# Antibody side-chain swaps against a Polaribacter protein

This site asks a binder to cover aromatic rings while also satisfying the acidic side chains, amides and backbone groups around them, many of them on loops. It belongs to a carboxypeptidase regulatory-like domain-containing protein from Polaribacter, and the binder is an antibody Fv. All complexes here are modeled, and the binding outcomes are predictions drawn from them rather than measurements.

Target sequence: MKSLKIIAILSFLFFLNRCEDNSNDKELIICTQNFVYGLAINLTEKTTANPINGNIIIVAKDGNYEETLENSDPNMSFYGAGERKGTYIVTVTADNYKTFVSEPIIVTADECHVTTEKRTFELELK

Starting design: VH: QVQLVQSGAEVKKPGASVKVSCKASGYTFISSPIHWVRQAPGQGLEWMGRIIIDDNDIKYAPRLQDRVTMTRDTSTSTVYMELSSLRSEDTAVYYCARWIDSPYVKDYWGQGTTVTVSS VL: DVVMTQSPLSLPVTLGQPASISCKSSQSLVDSNGDTFLNWFQQRPGQSPRRLIYEASNRDSGVPDRFSGSGSGTDFTLKISRVEAEDVGVYYCMQLFQEPITFGQGTRLEIK

Predicted structure:
Amino acid sequence: MKSLKIIAILSFLFFLNRCEDNSNDKELIICTQNFVYGLAINLTEKTTANPINGNIIIVAKDGNYEETLENSDPNMSFYGAGERKGTYIVTVTADNYKTFVSEPIIVTADECHVTTEKRTFELELK
Amino acid sequence: QVQLVQSGAEVKKPGASVKVSCKASGYTFISSPIHWVRQAPGQGLEWMGRIIIDDNDIKYAPRLQDRVTMTRDTSTSTVYMELSSLRSEDTAVYYCARWIDSPYVKDYWGQGTTVTVSS
Amino acid sequence: DVVMTQSPLSLPVTLGQPASISCKSSQSLVDSNGDTFLNWFQQRPGQSPRRLIYEASNRDSGVPDRFSGSGSGTDFTLKISRVEAEDVGVYYCMQLFQEPITFGQGTRLEIK
């Protein structure tokens, strides 16, 4: 008699846990089909805060991986690490400026997309 | 300048296969996805699938998944779309496109490859 | 699959007059952050498509300001305030909210 009640209570709790544990359905999250960049880099001149003129090349490295960041619109940031997590060292070269090398930038992701890491780098004149 | 240059027009018989190439230049090839879209004569656009180059992550449209294969060759900056068991309904212009659904990068499309399937 | 329905399918317009194209999705295209996953494309005769509008209402770089997009949820509109000869072509809405990516049927804009 007492053991049957205990079994019934445990079975009820087991069913409640199954009903409340819809996390498996949530783990099948449908991802949006957009493409997210992991790096968004802005540049300014250190003393003036003015935009950088001239030829700019920005390279992001993660171990043996390397890419040149893109800038597709005026006044837009440079972008890279598209849907690619990693630990990036960013090197900036620009006419008349000292080469800039960043601290490590860690790009993380959830099950769908990376989280964009935004940075503004200040460049020094040679 | 970003360019996507596709292989030339093809004429195929039913039951054959076709492999269309798309050579990319002017950007870091592995940093952006390539989509394939086709357009039958006088008809609308149909998404066929896309490949994320870096990790070879491929998605196919379910309607075509049994017949389409997408591959890439990073040494030549080229993606390929192969469609097997061709039918007359597969007569279309086939486009490769680099698009990112955000303001960051302008879309670029190949010139299109006409594939004609006839007996 | 998310079904995208455009109307009208054929749109004859007098030069200099406005044009309006409707696109309806079979489900909401808005995510939990409030972002909308709807783009508009233009295809001029004999050319590859190009994107005009992203995220329902944002004009792509280099797209004339006579083009505008609006709408939310399931109902979207592309407007051309004053149609020019170069606007002749087919206009497509596209959803990228979920797999597979799908297009509307297209709206053919012609000068009458």
């Amino acid at each position: 008699m007492k053991s049957l009640k205990i079994i019934a209570i445990l079975s009820f709790l087991f069913f409640l846990n199954r009903c409340e544990d819809n996390s498996n359905d949530k783990e099948l999250i449908i991802c949006t089909q957009n493409f997210v960049y992991g790096l968004a880099i802005n540049l300014t001149e250190k003393t003036t805060a003015n935009p950088i003129n001239g030829n700019i090349i920005i390279v992001a490295k993660d171990g043996n991986y390397e890419e040149t960041l893109e800038n597709s619109d005026p006044n837009m940031s440079f972008y890279g690490a598209g849907e690619r997590k990693g630990t990036y060292i960013v090197t900036v070269t620009a006419d008349n400026y000292k080469t800039f090398v960043s601290e490590p930038i860690i790009v993380t992701a959830d099950e769908c997309h990376v989280t964009t890491e935004k940075r503004t780098f200040e460049l020094e004149l040679k | 300048q970003v360019q996507l240059v596709q292989s030339g027009a093809e004429v195929k018989k039913p039951g054959a296969s076709v492999k269309v190439s798309c050579k990319a230049s002017g950007y870091t090839f592995i940093s952006s996805p390539i989509h394939w879209v086709r357009q039958a004569p006088g008809q609308g656009l149909e998404w066929m699938g896309r490949i994320i180059i870096d990790d070879n992550d491929i998605k196919y449209a379910p309607r075509l998944q049994d017949r389409v294969t997408m591959t890439r060759d990073t040494s030549t900056s080229t993606v390929y779309m192969e469609l097997s068991s061709l039918r007359s309904e597969d007569t279309a212009v086939y486009y490769c496109a680099r698009w990112i659904d955000s303001p960051y990068v302008k879309d670029y499309w190949g010139q299109g490859t006409t594939v004609t399937v006839s007996s | 699959d998310v079904v995208m329905t455009q109307s009208p399918l054929s749109l004859p317009v007098t030069l200099g007059q406005p044009a309006s194209i409707s696109c309806k999705s079979s489900q909401s295209l808005v995510d939990s952050n409030g972002d909308t996953f709807l783009n508009w494309f233009q295809q001029r005769p004999g050319q590859s498509p190009r994107r005009l509008i992203y995220e329902a209402s944002n004009r792509d770089s280099g797209v004339p300001d006579r083009f505008s997009g609006s709408g939310s949820g399931t109902d979207f509109t592309l407007k051309i305030s004053r149609v020019e000869a170069e606007d002749v072509g087919v206009y497509y809405c596209m959803q990228l909210f979920q797999e597979p990516i799908t297009f509307g049927q297209g709206t053919r804009l012609e000068i009458k």

Numbering runs sequentially along each chain and follows no antibody scheme. Each mutant is compared with the working design, meaning the best so far.

## Heavy-chain p.Ser32Val

Heavy-chain Ser32, in CDR-H1, only grazes target Phe35 and Tyr37. The swap to valine is predicted to be neutral, and the working design is unchanged. Valine makes equally faint contact with the rings, so in this setting its added hydrophobic surface probably goes unused.

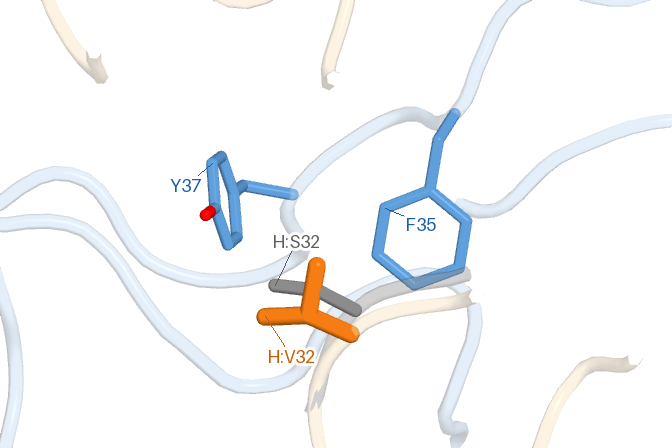
Heavy-chain p.Ser32Val, with the old side chain in gray, the new one in orange, and target Phe35 and Tyr37 in blue. Here and below, any dashes link polar atoms that lie close in one sampled model; the text counts only contacts that most of the models share.

## Light-chain p.Leu96Asn

In CDR-L3, light-chain Leu96 rests against target Gln33 and Asn34 and shares a backbone hydrogen bond with Gln33. Asparagine is expected neither to help nor to hurt, so leucine stays.

The mutant keeps the Gln33 interactions but lets go of Asn34. Heavy-chain Ser102 gains backbone bonds to target Phe35 and Tyr37, while heavy-chain Tyr104 releases target Ser72 and Tyr79. These changes may cancel out.

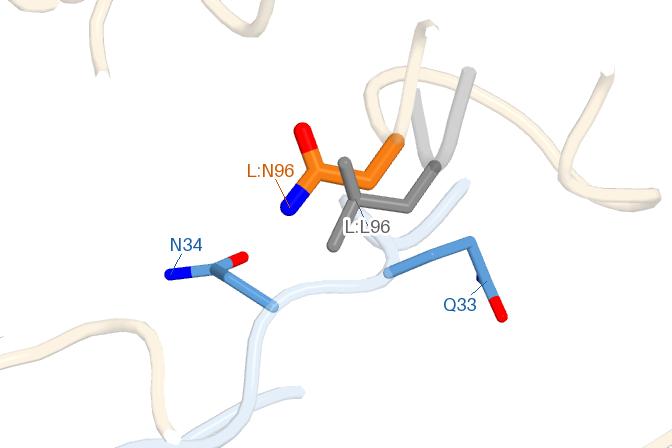
Light-chain p.Leu96Asn beside target Gln33 and Asn34.

## Heavy-chain p.Tyr104Leu

Heavy-chain Tyr104, in CDR-H3, lies against target Met76 and Tyr79, and its backbone bonds to target Ser72. The leucine mutant is about as likely to bind, by the model, and is not adopted. It retains the bond and the Tyr79 contact while trading Met76 for target Ser77, which suggests that an aromatic ring is optional here.

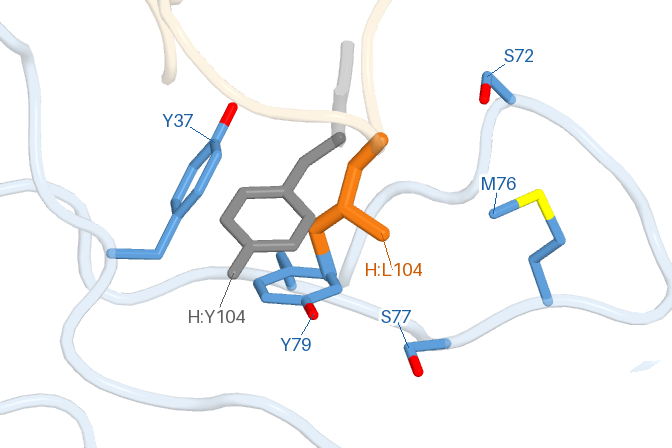
Heavy-chain p.Tyr104Leu with target Ser72, Met76, Ser77 and Tyr79.

## Light-chain p.Phe37Gln

The ring of light-chain Phe37, in CDR-L1, meets target Thr32 and Asn34. Replacing it with glutamine is predicted to boost binding, and this mutant becomes the working design.

Glutamine touches the same polar residues, which an amide may suit, but the contact changes lie in CDR-H3. Heavy-chain Trp99 gains a hydrogen bond to target Tyr37, and heavy-chain Asp101 pairs backbones with target Phe35. Heavy-chain Ile100 leaves those rings, and heavy-chain Tyr104 loses its bond to target Ser72. The benefit may therefore be indirect and depend on how that loop sits.

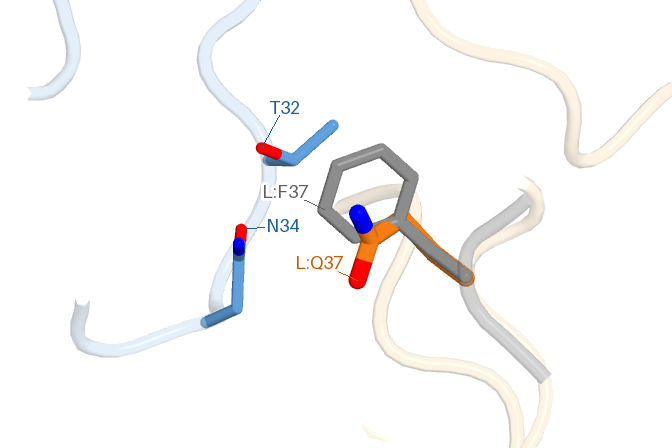
Light-chain p.Phe37Gln near target Thr32 and Asn34, with the old binder overlaid on the new pose.

## Heavy-chain p.Tyr27Lys

Heavy-chain Tyr27, in CDR-H1, hardly reaches target Glu70. Lysine here is predicted to be strongly deleterious, and tyrosine is kept.

Despite its complementary charge, lysine finds no lasting partner on the target. The pose moves, separating heavy-chain Ile52 from target Phe35 and breaking the bond from heavy-chain Trp99 to target Tyr37. Tyrosine probably supports the shape of its own loop.

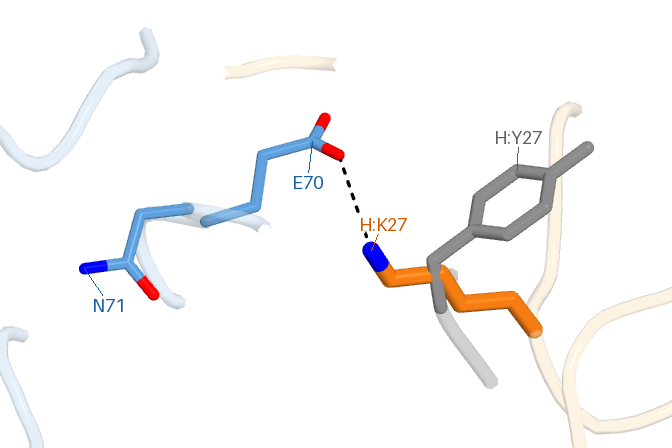
Heavy-chain p.Tyr27Lys with target Glu70 and Asn71.

## Light-chain p.Gln37Pro

Light-chain Gln37 sits against target Thr32 and Asn34. With proline in its place, the Fv is a far poorer predicted binder, so glutamine remains. Proline touches only Thr32, and the bonds from heavy-chain Trp99 and Asp101 to the target disappear. Its constrained backbone may distort CDR-L1 and disturb neighboring CDR-H3.

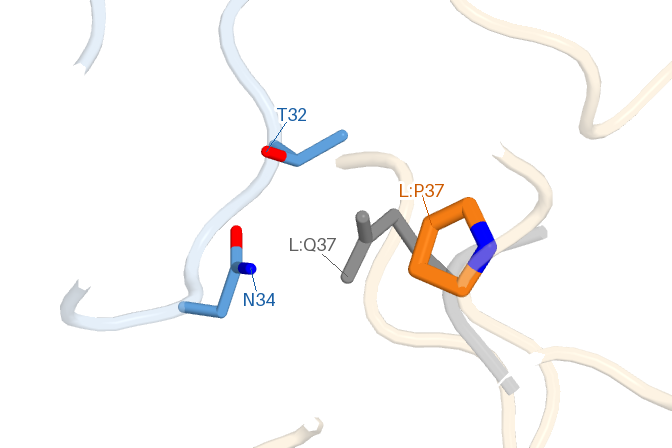
Light-chain p.Gln37Pro beside target Thr32 and Asn34.

## Heavy-chain p.Tyr108Thr

At the end of CDR-H3, heavy-chain Tyr108 leans on target Ser72 and hydrogen-bonds to its backbone. The swap to threonine leaves predicted binding about level and is not carried forward. Threonine has no persistent target contact, and heavy-chain Val105 slips off target Tyr37. The tyrosine's bond apparently adds little, perhaps because water can replace it.

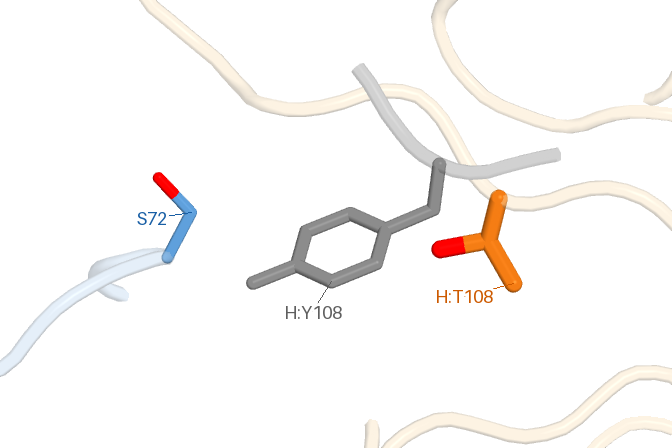
Heavy-chain p.Tyr108Thr with target Ser72.

## Heavy-chain p.Ser32Val with light-chain Gln37

In the current working design, heavy-chain Ser32 just brushes target Tyr37. Valine is now predicted to diminish binding sharply, and serine stays.

Valine presses on target Phe35 and the pose changes, with heavy-chain Ile52 losing that ring and heavy-chain Trp99 losing its bond to target Tyr37. The arrangement that accompanies light-chain Gln37 seems to leave less room here, so a swap's earlier neutrality need not carry over.

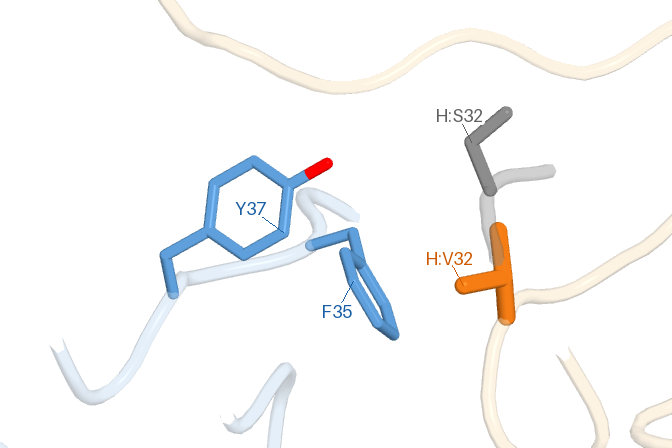
Heavy-chain p.Ser32Val near target Phe35 and Tyr37.

## Light-chain p.Leu96Thr

Light-chain Leu96 now holds target Gln33 through a backbone hydrogen bond alone. Threonine is expected to hurt and is set aside.

The bond survives, and heavy-chain Ser31 even gains one to target Glu70, so the contacts do not explain the result. Unlike leucine and asparagine, threonine branches at the beta carbon, which may fit this loop less well.

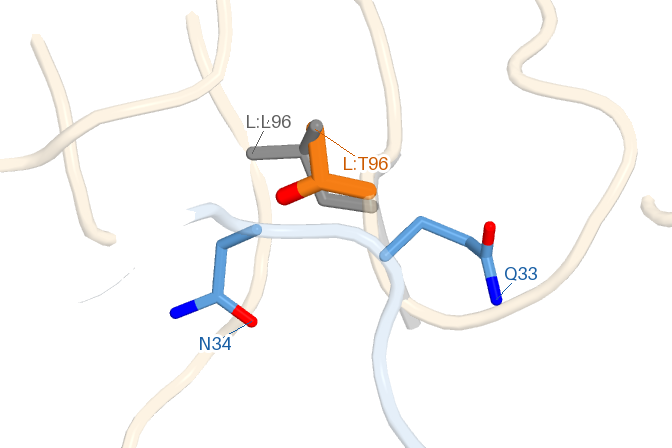
Light-chain p.Leu96Thr with target Gln33 and Asn34.

## Heavy-chain p.Asp101Tyr

The backbone of heavy-chain Asp101, in CDR-H3, hydrogen-bonds to that of target Phe35. A tyrosine mutant is less likely to bind, by the model, so aspartate is retained.

Tyrosine lies against target Asn34 and Phe35 without the backbone bond. Heavy-chain Ile52 also loses Phe35, and heavy-chain Trp99 no longer bonds to target Tyr37. The bulky ring plausibly pushes the loop out of register.

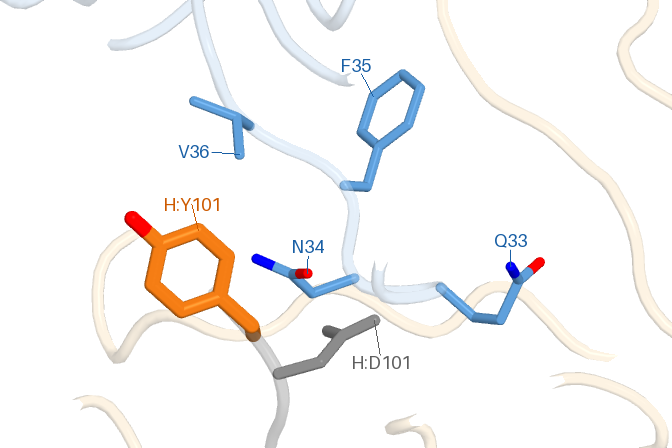
Heavy-chain p.Asp101Tyr alongside target Gln33, Asn34, Phe35 and Val36.

## Light-chain p.Phe97Leu

Light-chain Phe97, in CDR-L3, covers target Thr32. The swap to leucine is predicted to be deleterious and is dropped. Leucine only skims target Cys31, Thr32 and Gln33, probably because it lacks the ring's reach and broad face.

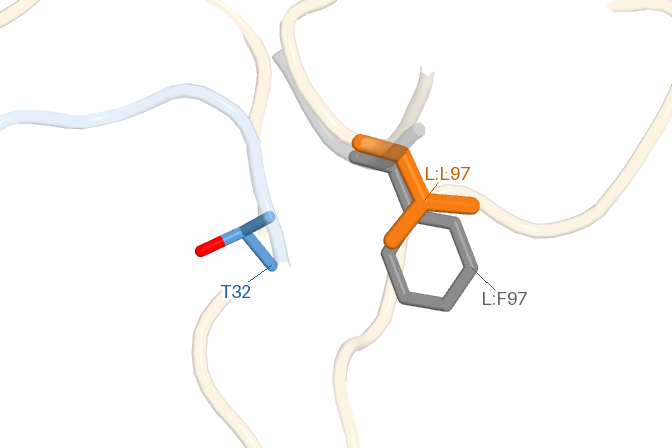
Light-chain p.Phe97Leu beside target Thr32.

## Heavy-chain p.Val105Leu

Heavy-chain Val105, in CDR-H3, nestles against target Tyr37 and Tyr79. Leucine is predicted to be beneficial and joins the working design.

The longer side chain keeps the tyrosines and reaches target Glu70 and Asn71, likely filling the space more completely. Heavy-chain Ser102 and Tyr104 close in on target Tyr37, and heavy-chain Ser31 meets target Glu67. The bond from heavy-chain Trp99 to target Tyr37 is lost, so it appears dispensable.

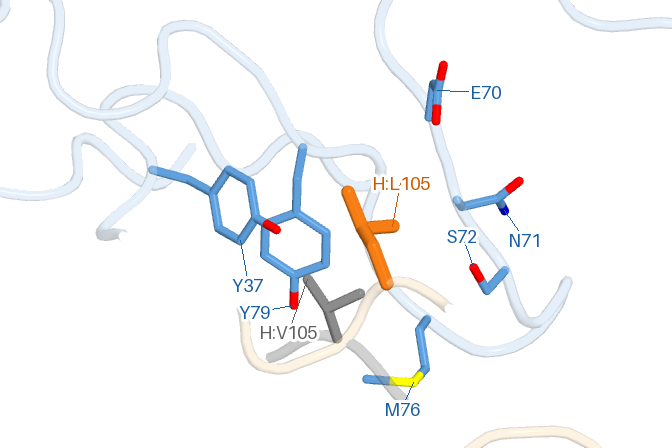
Heavy-chain p.Val105Leu among target Tyr37, Glu70, Asn71 and Tyr79.

## Heavy-chain p.Leu105Ile

Heavy-chain Leu105 contacts target Tyr37, Glu70, Asn71 and Tyr79. Its isomer isoleucine is expected to hurt greatly, and leucine keeps its place.

Isoleucine touches the same residues, so its own contacts do not account for the drop. Nearby, heavy-chain Asp101 exchanges its backbone pairing with target Phe35 for a side-chain bond, and heavy-chain Tyr104 leaves target Tyr37. Beta branching, shared with valine, may favor a less suitable loop shape.

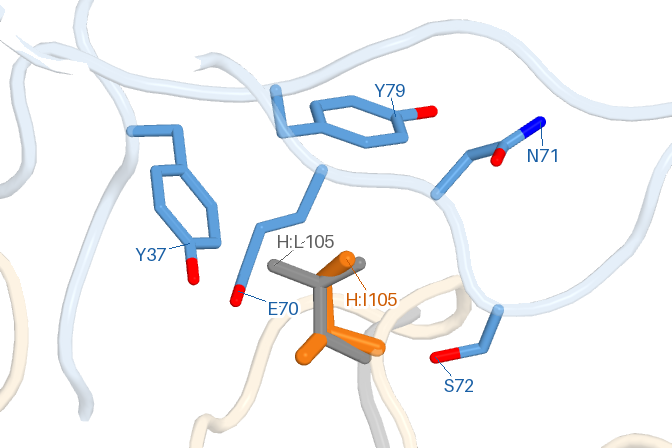
Heavy-chain p.Leu105Ile among target Tyr37, Glu70, Asn71 and Tyr79.

## Heavy-chain p.Trp99Arg

Heavy-chain Trp99, in CDR-H3, now rests on target Glu70. Arginine gives a better predicted binder and is carried forward.

It forms a salt bridge with Glu70, joining heavy-chain Arg98. Offering the carboxylate a positive charge in place of a neutral ring is the likely benefit. Light-chain Ser61 also gains a hydrogen bond to target Asp73, although heavy-chain Tyr104 loses target Met76.

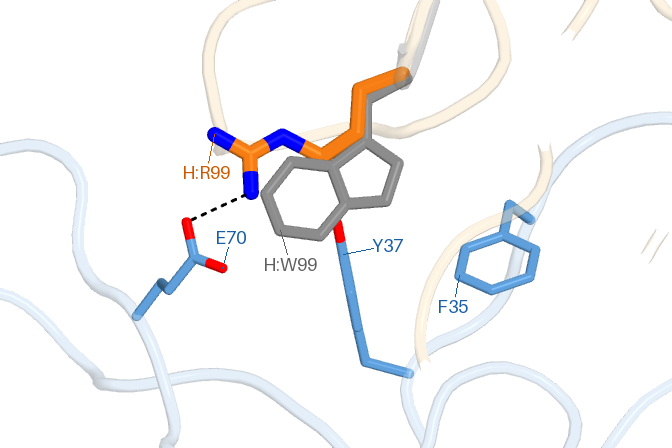
Heavy-chain p.Trp99Arg with target Phe35, Tyr37 and Glu70.

## Light-chain p.Gln37Phe

Light-chain Gln37 at this stage touches target Asn34. Restoring phenylalanine is predicted to be neutral, so the working design keeps glutamine.

The ring contacts target Thr32 as well as Asn34, while heavy-chain Ser102 loses target Phe35 and light-chain Gln98 loses target Ile30. Glutamine's earlier advantage seems to fade once CDR-H3 carries Leu105 and Arg99.

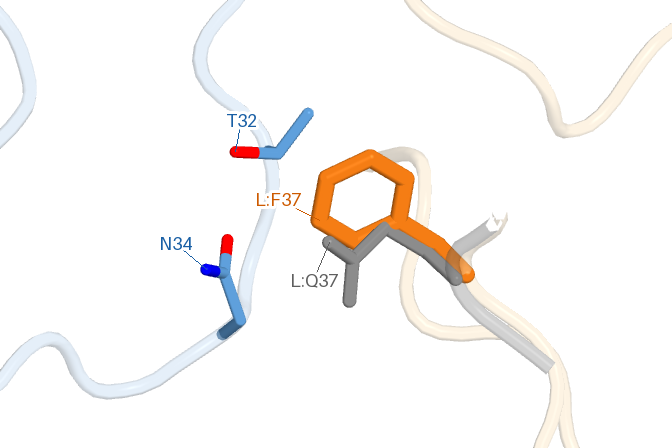
Light-chain p.Gln37Phe near target Thr32 and Asn34.

## Heavy-chain p.Ser102Asp

Heavy-chain Ser102, in CDR-H3, tucks against target Phe35 and Tyr37. Aspartate is predicted to diminish binding and is not kept. It still touches Tyr37 and adds a hydrogen bond to it, but loses Phe35. The cost of stripping water from a carboxylate beside these rings may outweigh the new bond.

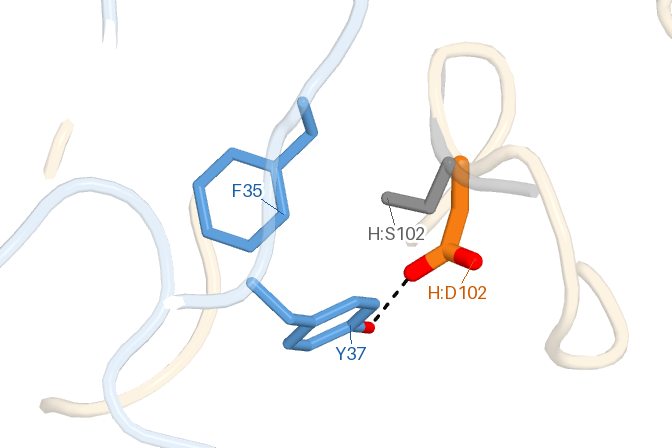
Heavy-chain p.Ser102Asp beside target Phe35 and Tyr37.

## Light-chain p.Phe37Gln with heavy-chain p.Val105Leu and p.Trp99Arg

The best design in the series combines these swaps and is a far better predicted binder than the start, with a confidently modeled interface.

Final design: VH: QVQLVQSGAEVKKPGASVKVSCKASGYTFISSPIHWVRQAPGQGLEWMGRIIIDDNDIKYAPRLQDRVTMTRDTSTSTVYMELSSLRSEDTAVYYCARRIDSPYLKDYWGQGTTVTVSS VL: DVVMTQSPLSLPVTLGQPASISCKSSQSLVDSNGDTQLNWFQQRPGQSPRRLIYEASNRDSGVPDRFSGSGSGTDFTLKISRVEAEDVGVYYCMQLFQEPITFGQGTRLEIK

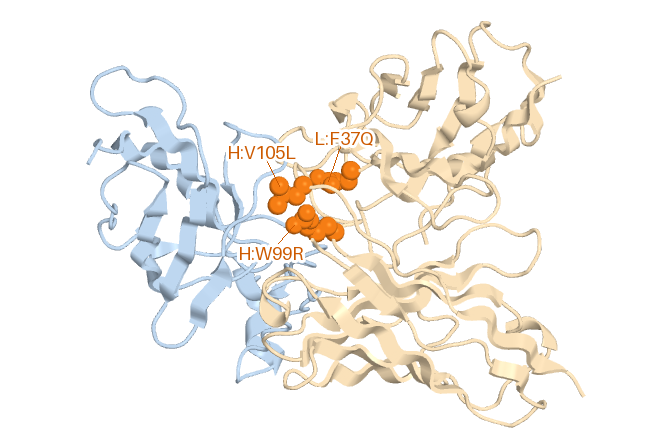
The whole final complex, with the target in pale blue, the binder in pale orange, and side chains that differ from the start as orange spheres.

The predictions favor a CDR-H3 that answers both the charge and the rings of this site. Target Glu70 pairs with arginines at heavy-chain positions 98 and 99, and the surface around target Tyr37 and Tyr79 prefers leucine at heavy-chain 105 to valine or isoleucine. Around target Phe35, the model favors heavy-chain Asp101 with its backbone pairing intact and a small, uncharged heavy-chain Ser102.

On the light chain, the predictions favor an aromatic ring at 97 against target Thr32, and leucine or asparagine at 96, whose backbone bonds to target Gln33. Light-chain 37 accepts glutamine or phenylalanine in the final setting. Heavy-chain 104 and 108 appear tolerant where tested. The salt bridge from heavy-chain Asp54 to target Arg84 and the contacts of heavy-chain Thr28, Ile30 and Pro33 also belong to the modeled interface, but no swap tests them.

The predictions argue against proline at light-chain 37, threonine at light-chain 96, a bulky ring at heavy-chain 101 and negative charge at heavy-chain 102. They also favor keeping heavy-chain Tyr27 and Ser32, which scarcely contact the target but whose replacement can move the whole pose.